User: The target is the bacterial very short patch repair endonuclease: MADVHTSEVRSKNMRAIRTRDTAIERHLAALLTDLGLHYRLQDKTLPGRPDFILPEWRAIIFVHGCFWHGHHCHLFKLPATRTAFWQGKIDSNIARDRRHVEELTASGWRVLLVWECAMRGKTRLEQRAISSRLEEWICAAVGNGEIDECGIRQL
The starting minibinder is: MIKEEIKEEIQEEIENDPKKVKKVLEKLIKEFFDRADDDDREWIKENFDEFAEFILQRVEKEIKEE

The two are predicted to dock like this:
């Protein structure tokens, strides 16, 4: 039988060869690992292709860039030129994000948004604070949440 | 269309400190392109004139602040 790369082998290769792998996502993965939590990376079959999936907890984590997802913090400033053009793009992304969270919630998932400003730059949270909030939300929270430079809150 | 003043300022900085301009460009690609998901990266390719204008304006702003 010819050695054909099956869907299973392709899934392993795609997991090993990430299409989007940044320092923030690697840092978050390390925190989850240190907490002893089991997760899968980037599931293309779920709305929004979530960055982290924790099936034991029915939990999903998105890592959002503050500019592209329109987070009102110091990392987001609407461009001064062609402002309406850019506002339209950012609004479209926000609407898409809301749709994905709604679809995931309707399917029984809990969703956590982790904003770039919580993980990078001068406003980033201390590592212990991020770890503590992650563990508490994953293991004990009832609803959706978000973590930004100001901490965690219910979504 | 990018303003002539912005082009001139970037040109002057390239002549004076090209390594600084390169570092700013690398930072901005990491900040905006690397943070874009696959759909937004495809959107950037389809709207590259607008994205390039945005990046050039940010280069000018960043070289002024540094």
């Amino acid at each position: 039988m010819a050695d054909v790369h099956t869907s299973e082998v392709r899934s392993k290769n795609m997991r090993a060869i990430r299409t989007r792998d940044t320092a923030i996502e690697r840092h978050l993965a390390a925190l989850l690992t240190d907490l002893g939590l089991h997760y899968r990376l980037q599931d293309k079959t779920l709305p929004g292709r979530p960055d982290f999936i924790l099936p034991e907890w029915r939990a999903i984590i998105f890592v959002h860039g503050c500019f592209w997802h329109g987070h009102h913090c110091h990392l987001f400033k609407l461009p001064a030129t062609r402002t309406a053009f850019w506002q339209g793009k950012i609004d479209s992304n926000i609407a898409r994000d809301r749709r994905h969270v709604e679809e995931l919630t309707a399917s029984g998932w809990r969703v956590l948004l982790v904003w770039e400003c919580a993980m990078r730059g001068k406003t980033r949270l201390e590592q212990r604070a991020i770890s503590s909030r992650l563990e508490e939300w994953i293991c004990a929270a009832v609803g959706n949440g978000e973590i930004d430079e100001c901490g965690i809150r219910q979504l | 269309m990018i303003k002539e003043e912005i082009k001139e300022e970037i040109q002057e900085e390239i002549e004076n400190d090209p390594k600084k301009v390169k570092k700013v460009l690398e930072k901005l690609i990491k900040e905006f392109f690397d943070r874009a998901d696959d759909d937004d990266r495809e959107w950037i390719k389809e709207n590259f004139d607008e994205f390039a204008e945005f990046i050039l304006q940010r280069v000018e702003k960043e070289i002024k602040e540094e």

Model: Every structure here is modelled, and each effect on binding reflects a computed score rather than an experiment.

User: What does A36Y do in the first trial?

Model: It scores far below the starting design. The binder's loop residue Ala36 rests against target Trp68. Tyrosine keeps that contact, but binder Phe32 loses its backbone hydrogen bond to Trp68, and Ile44 stops packing there. The larger ring probably crowds its neighbours out of position.

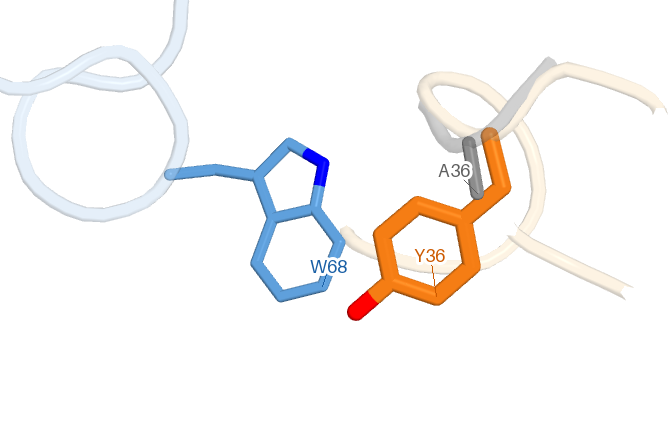
A36Y beside target Trp68, with the old binder laid onto the new pose, the old side chain gray, the new one orange and target residues blue. Throughout, dashed lines are the polar contacts of just the one model drawn; the description keeps to bonds found in a majority of the models.

User: What about D34E/D39K/E53M?

Model: This scores below the start. In helix 3, binder Asp39 forms a salt bridge with target Arg49, whereas lysine puts a positive charge near target Arg96. Repulsion is a plausible cause, since the other two positions have little contact, but no mutation is isolated.

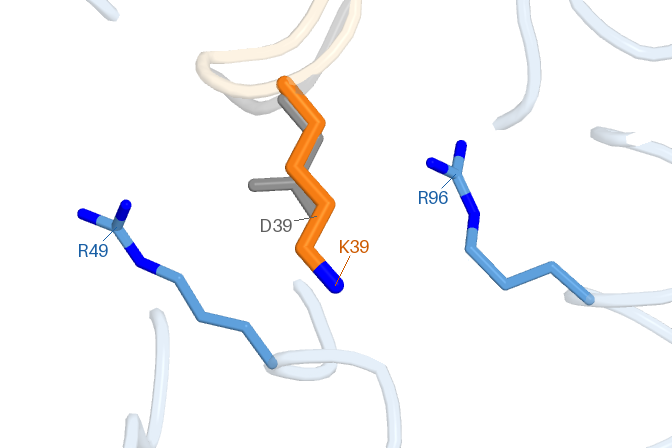
D39K with target Arg49 and Arg96.

User: And R35N/W43F/I44W?

Model: The combination falls far below the start. Binder Asn35 trades arginine's links to target Thr22 and Glu25 for contacts with Gly65 and Glu116. Phe43 no longer reaches target Trp68 as tryptophan does, though Trp44 still packs there. Binder Asp40 also loses its salt bridge to target Arg96. Any of these changes could contribute.

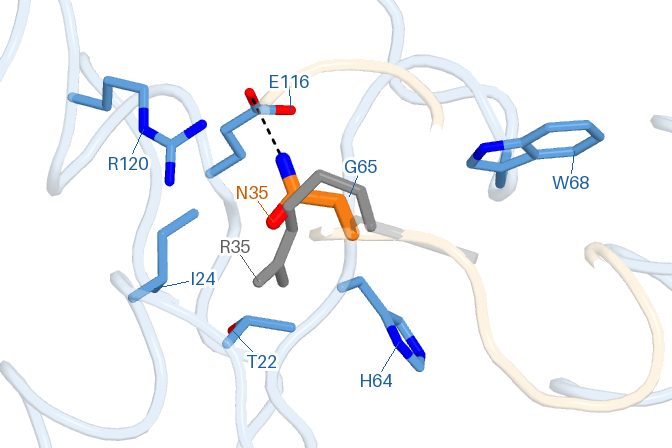
R35N among target residues including Thr22, Gly65 and Glu116.

User: How does R58Q fare?

Model: It scores level with the start, which remains the running best. Neither side chain makes a lasting target contact from this spot in helix 4.

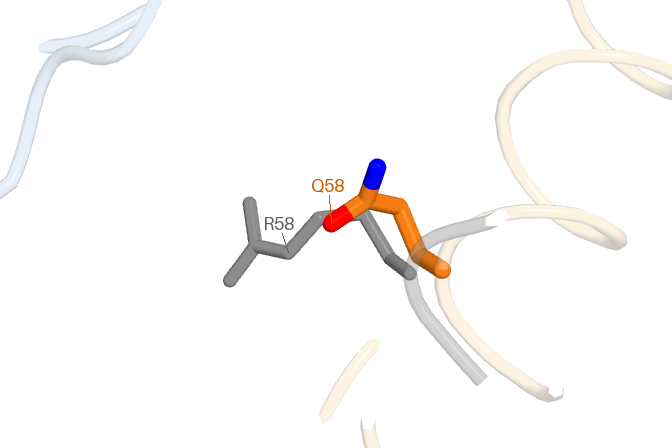
R58Q, with no target residue near enough to draw.

User: What happens with E12K/K22Y/Q57E?

Model: It scores above the start and becomes the running best. Binder Gln57, in helix 4, packs against and hydrogen-bonds to target Thr81. Glutamate keeps that bond, packs on Pro79 and Ala80, and bonds to the backbone of Ala80 and Thr81. A carboxylate is well suited to accepting hydrogen bonds from such a loop. Binder Arg58 also gains a bond to the backbone of target Lys77. Positions 12 and 22 make no steady contact, so Glu57 is the likeliest contributor, though it is not tested alone.

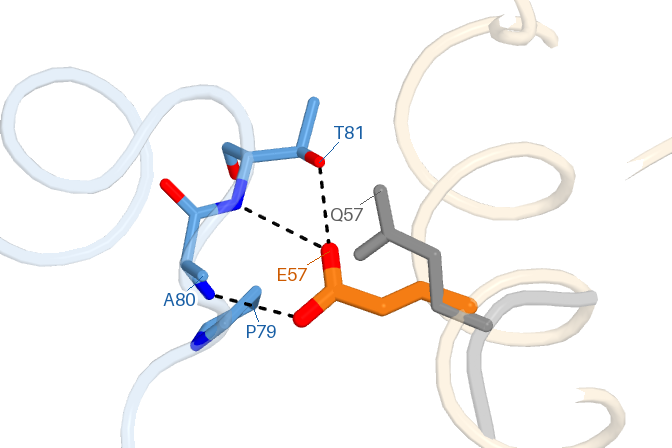
Q57E with target Pro79, Ala80 and Thr81.

User: What does K3R do on that background?

Model: The score is essentially unchanged, so Lys3 stays. Both side chains are positive and only graze target Thr81.

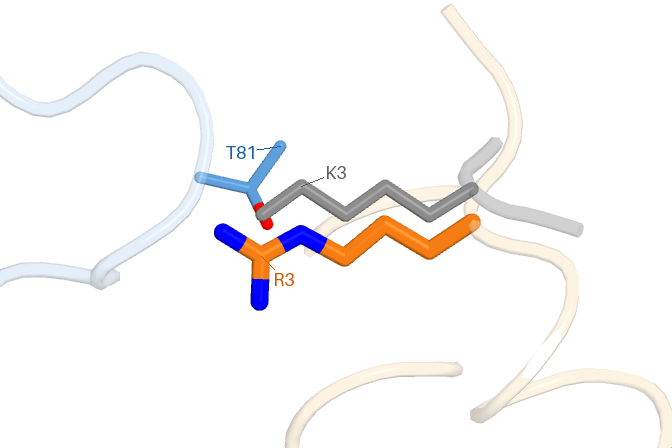
K3R near target Thr81.

User: How about R41H/E53R/E57Q?

Model: That lands below the running best. Binder Gln57 keeps just the bond to target Thr81, giving up the other loop contacts. Arg53 forfeits glutamate's salt bridge to target Arg82, and His41 loses arginine's packing on target Arg20. The result fits a useful role for Glu57 without proving it.

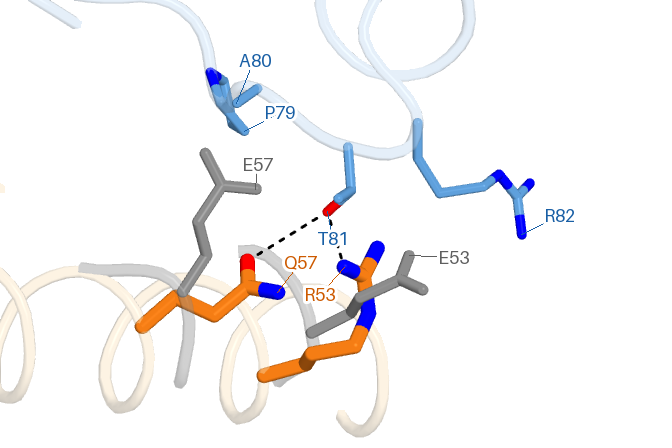
E57Q and E53R with target Pro79, Ala80, Thr81 and Arg82.

User: What about R35M?

Model: It ties with the running best and is not kept. In helix 2, binder Arg35 packs on target Ile24, Glu116 and Arg120 and pairs with Glu25, but shares Arg120's charge. Methionine packs on Ile24, Gly65 and Glu116. Losing an attraction and a repulsion together may roughly cancel out.

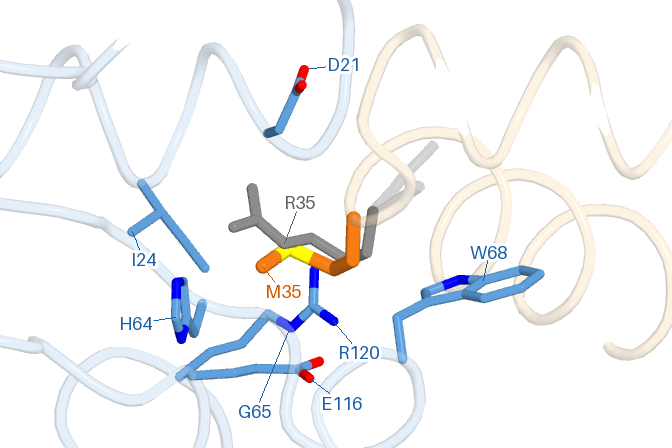
R35M among target residues including Ile24, Gly65, Glu116 and Arg120.

User: And R41Y?

Model: The score drops far below the running best. Binder Arg41, in helix 3, packs on target Arg20, while tyrosine finds no steady partner. Elsewhere, binder Asp39 loses target Arg49, and Glu57 loses its hold on target Pro79 and the Ala80 backbone. The damage may be indirect, since the local contact hardly explains its size.

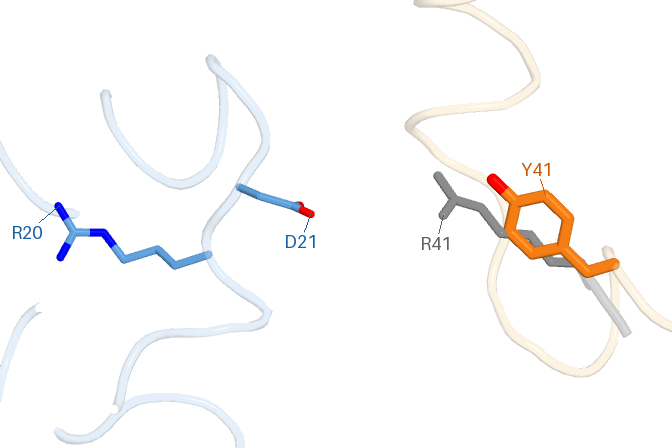
R41Y with target Arg20 and Asp21.

User: What comes of R35E/I44M/E50D?

Model: It scores far below the running best, and the model cannot place the binder reliably. The replaced residues touch three patches of the target: Arg35 lies by Glu25 and Glu116, Ile44 on Trp68, and Glu50 on Arg82 and Phe85. A negative charge at 35 might repel those target glutamates, but the cause is unresolved.

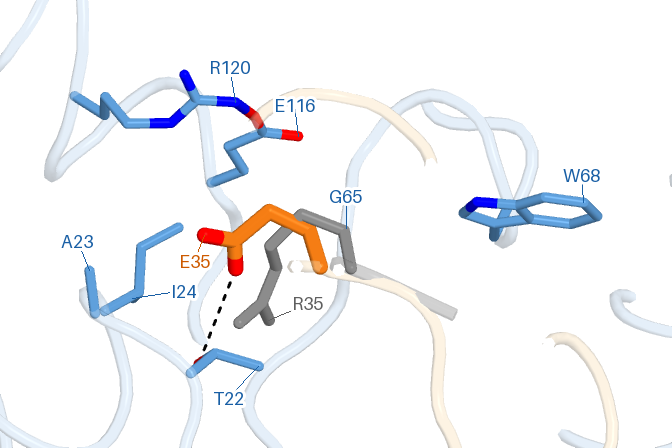
R35E among target residues including Ile24, Glu116 and Arg120.

User: What does E50R do?

Model: It scores about even with the running best, so Glu50 stays. This helix 4 position packs on target Arg82 and Phe85 either way, although arginine brings like charges together. A long side chain may matter more here than its charge.

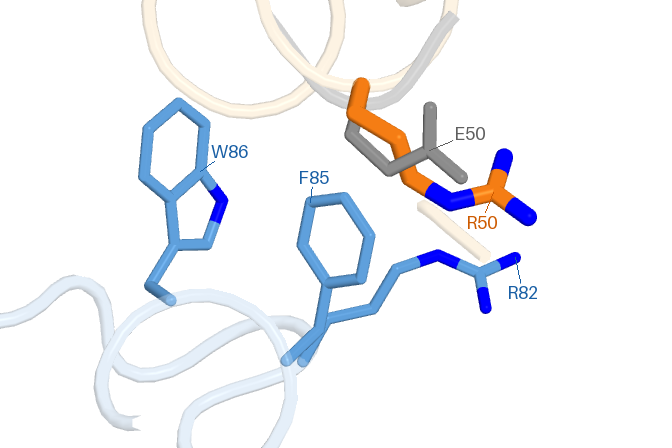
E50R with target Arg82, Phe85 and Trp86, the old binder laid onto the new pose.

User: How does K30H/F32L/F54Y fare?

Model: It comes in below the running best. Binder Leu32 retains phenylalanine's packing on target Phe67 and its backbone bond to Trp68. Tyr54 keeps its packing and bonds to the backbone of target Lys77, while binder Arg58 loses its own bond there. His30 gives up only a glancing contact. With so much preserved, the contacts do not clearly explain the decline.

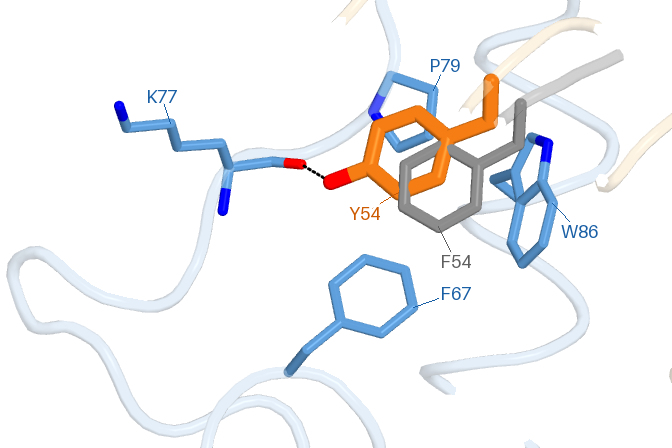
F54Y with target Phe67, Lys77, Pro79 and Trp86.

User: What about D40F?

Model: This scores far below the running best, with no trustworthy binding pose. Binder Asp40, in helix 3, packs on target Trp68, forms salt bridges with Lys89 and Arg96, and hydrogen-bonds to Asn93. A bulky, nonpolar ring cannot supply those polar bonds, which probably explains the loss.

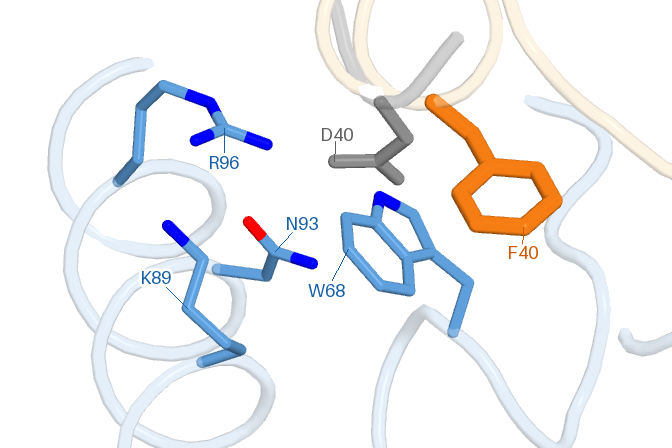
D40F with target Trp68, Lys89, Asn93 and Arg96.

User: And F54M?

Model: It rises above the running best and is carried forward. From helix 4, methionine packs on the same target residues as phenylalanine: Phe67, Pro79 and Trp86. Binder Asp34 also gains contact with target Thr22. A flexible hydrophobic chain may fit among these rings more comfortably, though the unchanged partners leave that uncertain.

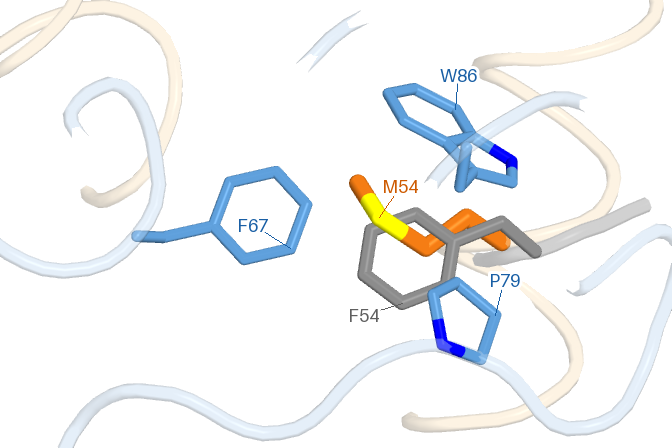
F54M with target Phe67, Pro79 and Trp86.

User: What happens with E31R?

Model: The score stays level with the running best, and Glu31 is retained. This helix 2 glutamate only brushes target Arg120, while arginine sets a like charge beside it. The binder shifts, bringing its Tyr22 and Leu25 against target Glu8, which might offset the repulsion.

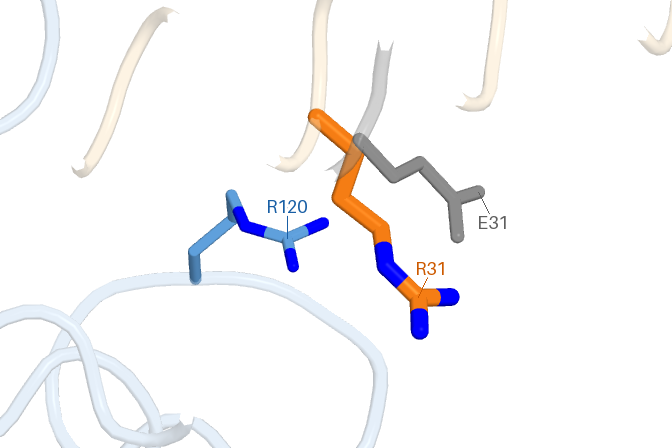
E31R with target Arg120.

User: How about E31D/I44F/E53K?

Model: It scores far below the running best. The pose moves, and binder Asp31 only skims target Gly65 and Trp68. Phe44 loses isoleucine's packing on Trp68, and Lys53 loses glutamate's contacts with target Thr81 and Arg82. Binder Phe32 also lets go of target Phe67 and Trp68. Disruption around Trp68 may be central, but the mutations cannot be separated.

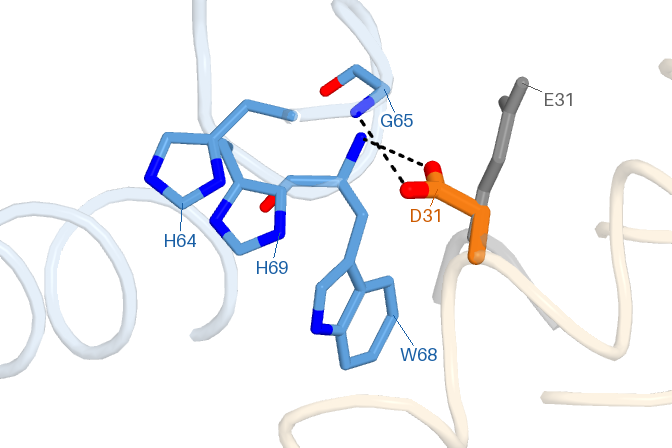
E31D with target His64, Gly65, Trp68 and His69, the old binder laid onto the new pose.

User: What does F32R/A36G/E50A do?

Model: The trio scores below the running best. Binder Arg32 preserves phenylalanine's contacts, but puts a charge against the nonpolar target Phe67. Gly36 has little of alanine's contact with target Trp68, and Ala50 packs on target Phe85 and Trp86 but no longer Arg82. Thinner packing could explain the result.

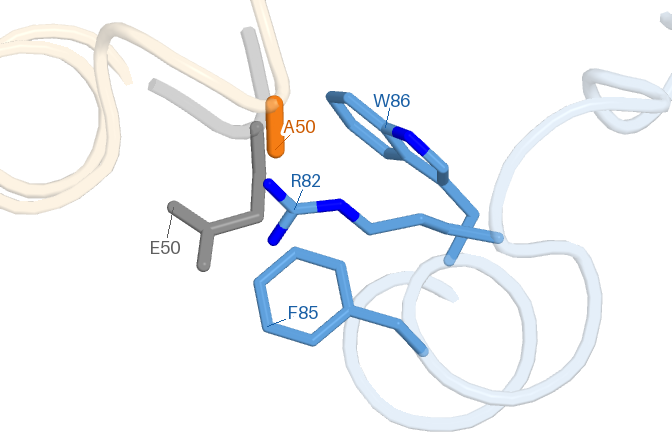
E50A with target Arg82, Phe85 and Trp86.

User: And I44F/K45A/E50Y?

Model: It ends up far below the running best, without a dependable pose. Rings replace binder Ile44, on target Trp68, and Glu50, on target Arg82 and Phe85. Lys45 has no steady contact to lose. Every variant that changes Ile44 scores far below its running best, but each includes other mutations.

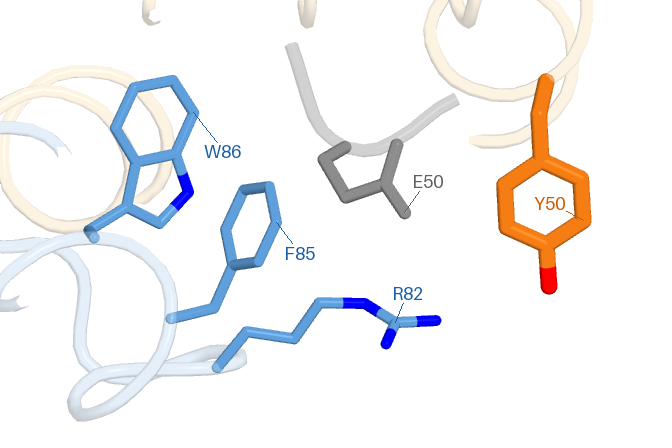
E50Y with target Arg82, Phe85 and Trp86, the variant laid onto the earlier design's pose.

User: What about D17V?

Model: It matches the running best and is not adopted. This binder loop position has no lasting target contact as either aspartate or valine.

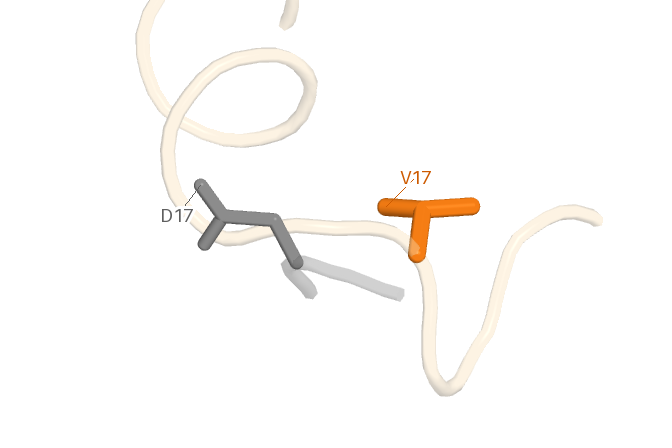
D17V, with the old binder laid onto the new pose and no target residue near enough to draw.

User: Which design is best overall?

Model: The one carrying E12K/K22Y/F54M/Q57E, which scores above the start and has a confidently predicted interface: MIKEEIKEEIQKEIENDPKKVYKVLEKLIKEFFDRADDDDREWIKENFDEFAEMILERVEKEIKEE

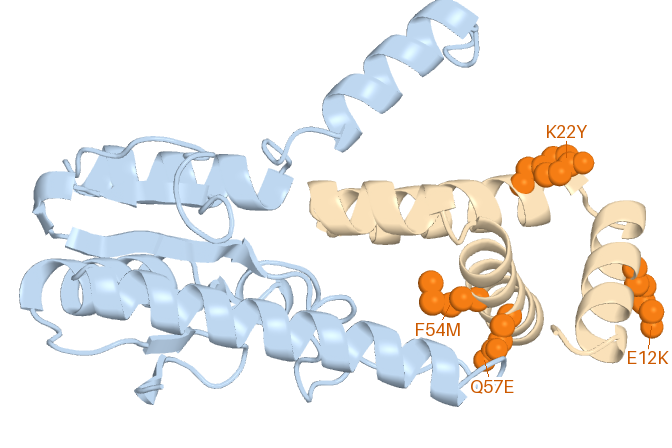
The final complex, with the target pale blue, the binder pale orange and side chains that differ from the start as orange spheres.

User: What does this target want from a binder?

Model: The predictions favor close hydrophobic packing bordered by acidic side chains. Binder Phe32, Ala36, Trp43, Ile44 and Phe51 gather around target Phe67 and Trp68, with Trp43 also reaching Phe85 and Trp86. At binder position 54, methionine is preferred to phenylalanine.

Binder Asp40 appears essential against target Lys89, Asn93 and Arg96. Binder Asp37, Asp38 and Glu53 pair with target Arg96, Arg49 and Arg82, respectively, while Glu57 hydrogen-bonds to the target loop at Ala80 and Thr81. Binder positions 35 and 50 are more forgiving, accepting methionine and arginine, respectively.

The clearest substitutions to avoid are tyrosine at binder positions 36 and 41 and phenylalanine at 40. Replacing Ile44 or putting positive charges at 39 or 53 also looks unfavorable, though that evidence comes only from combined mutations.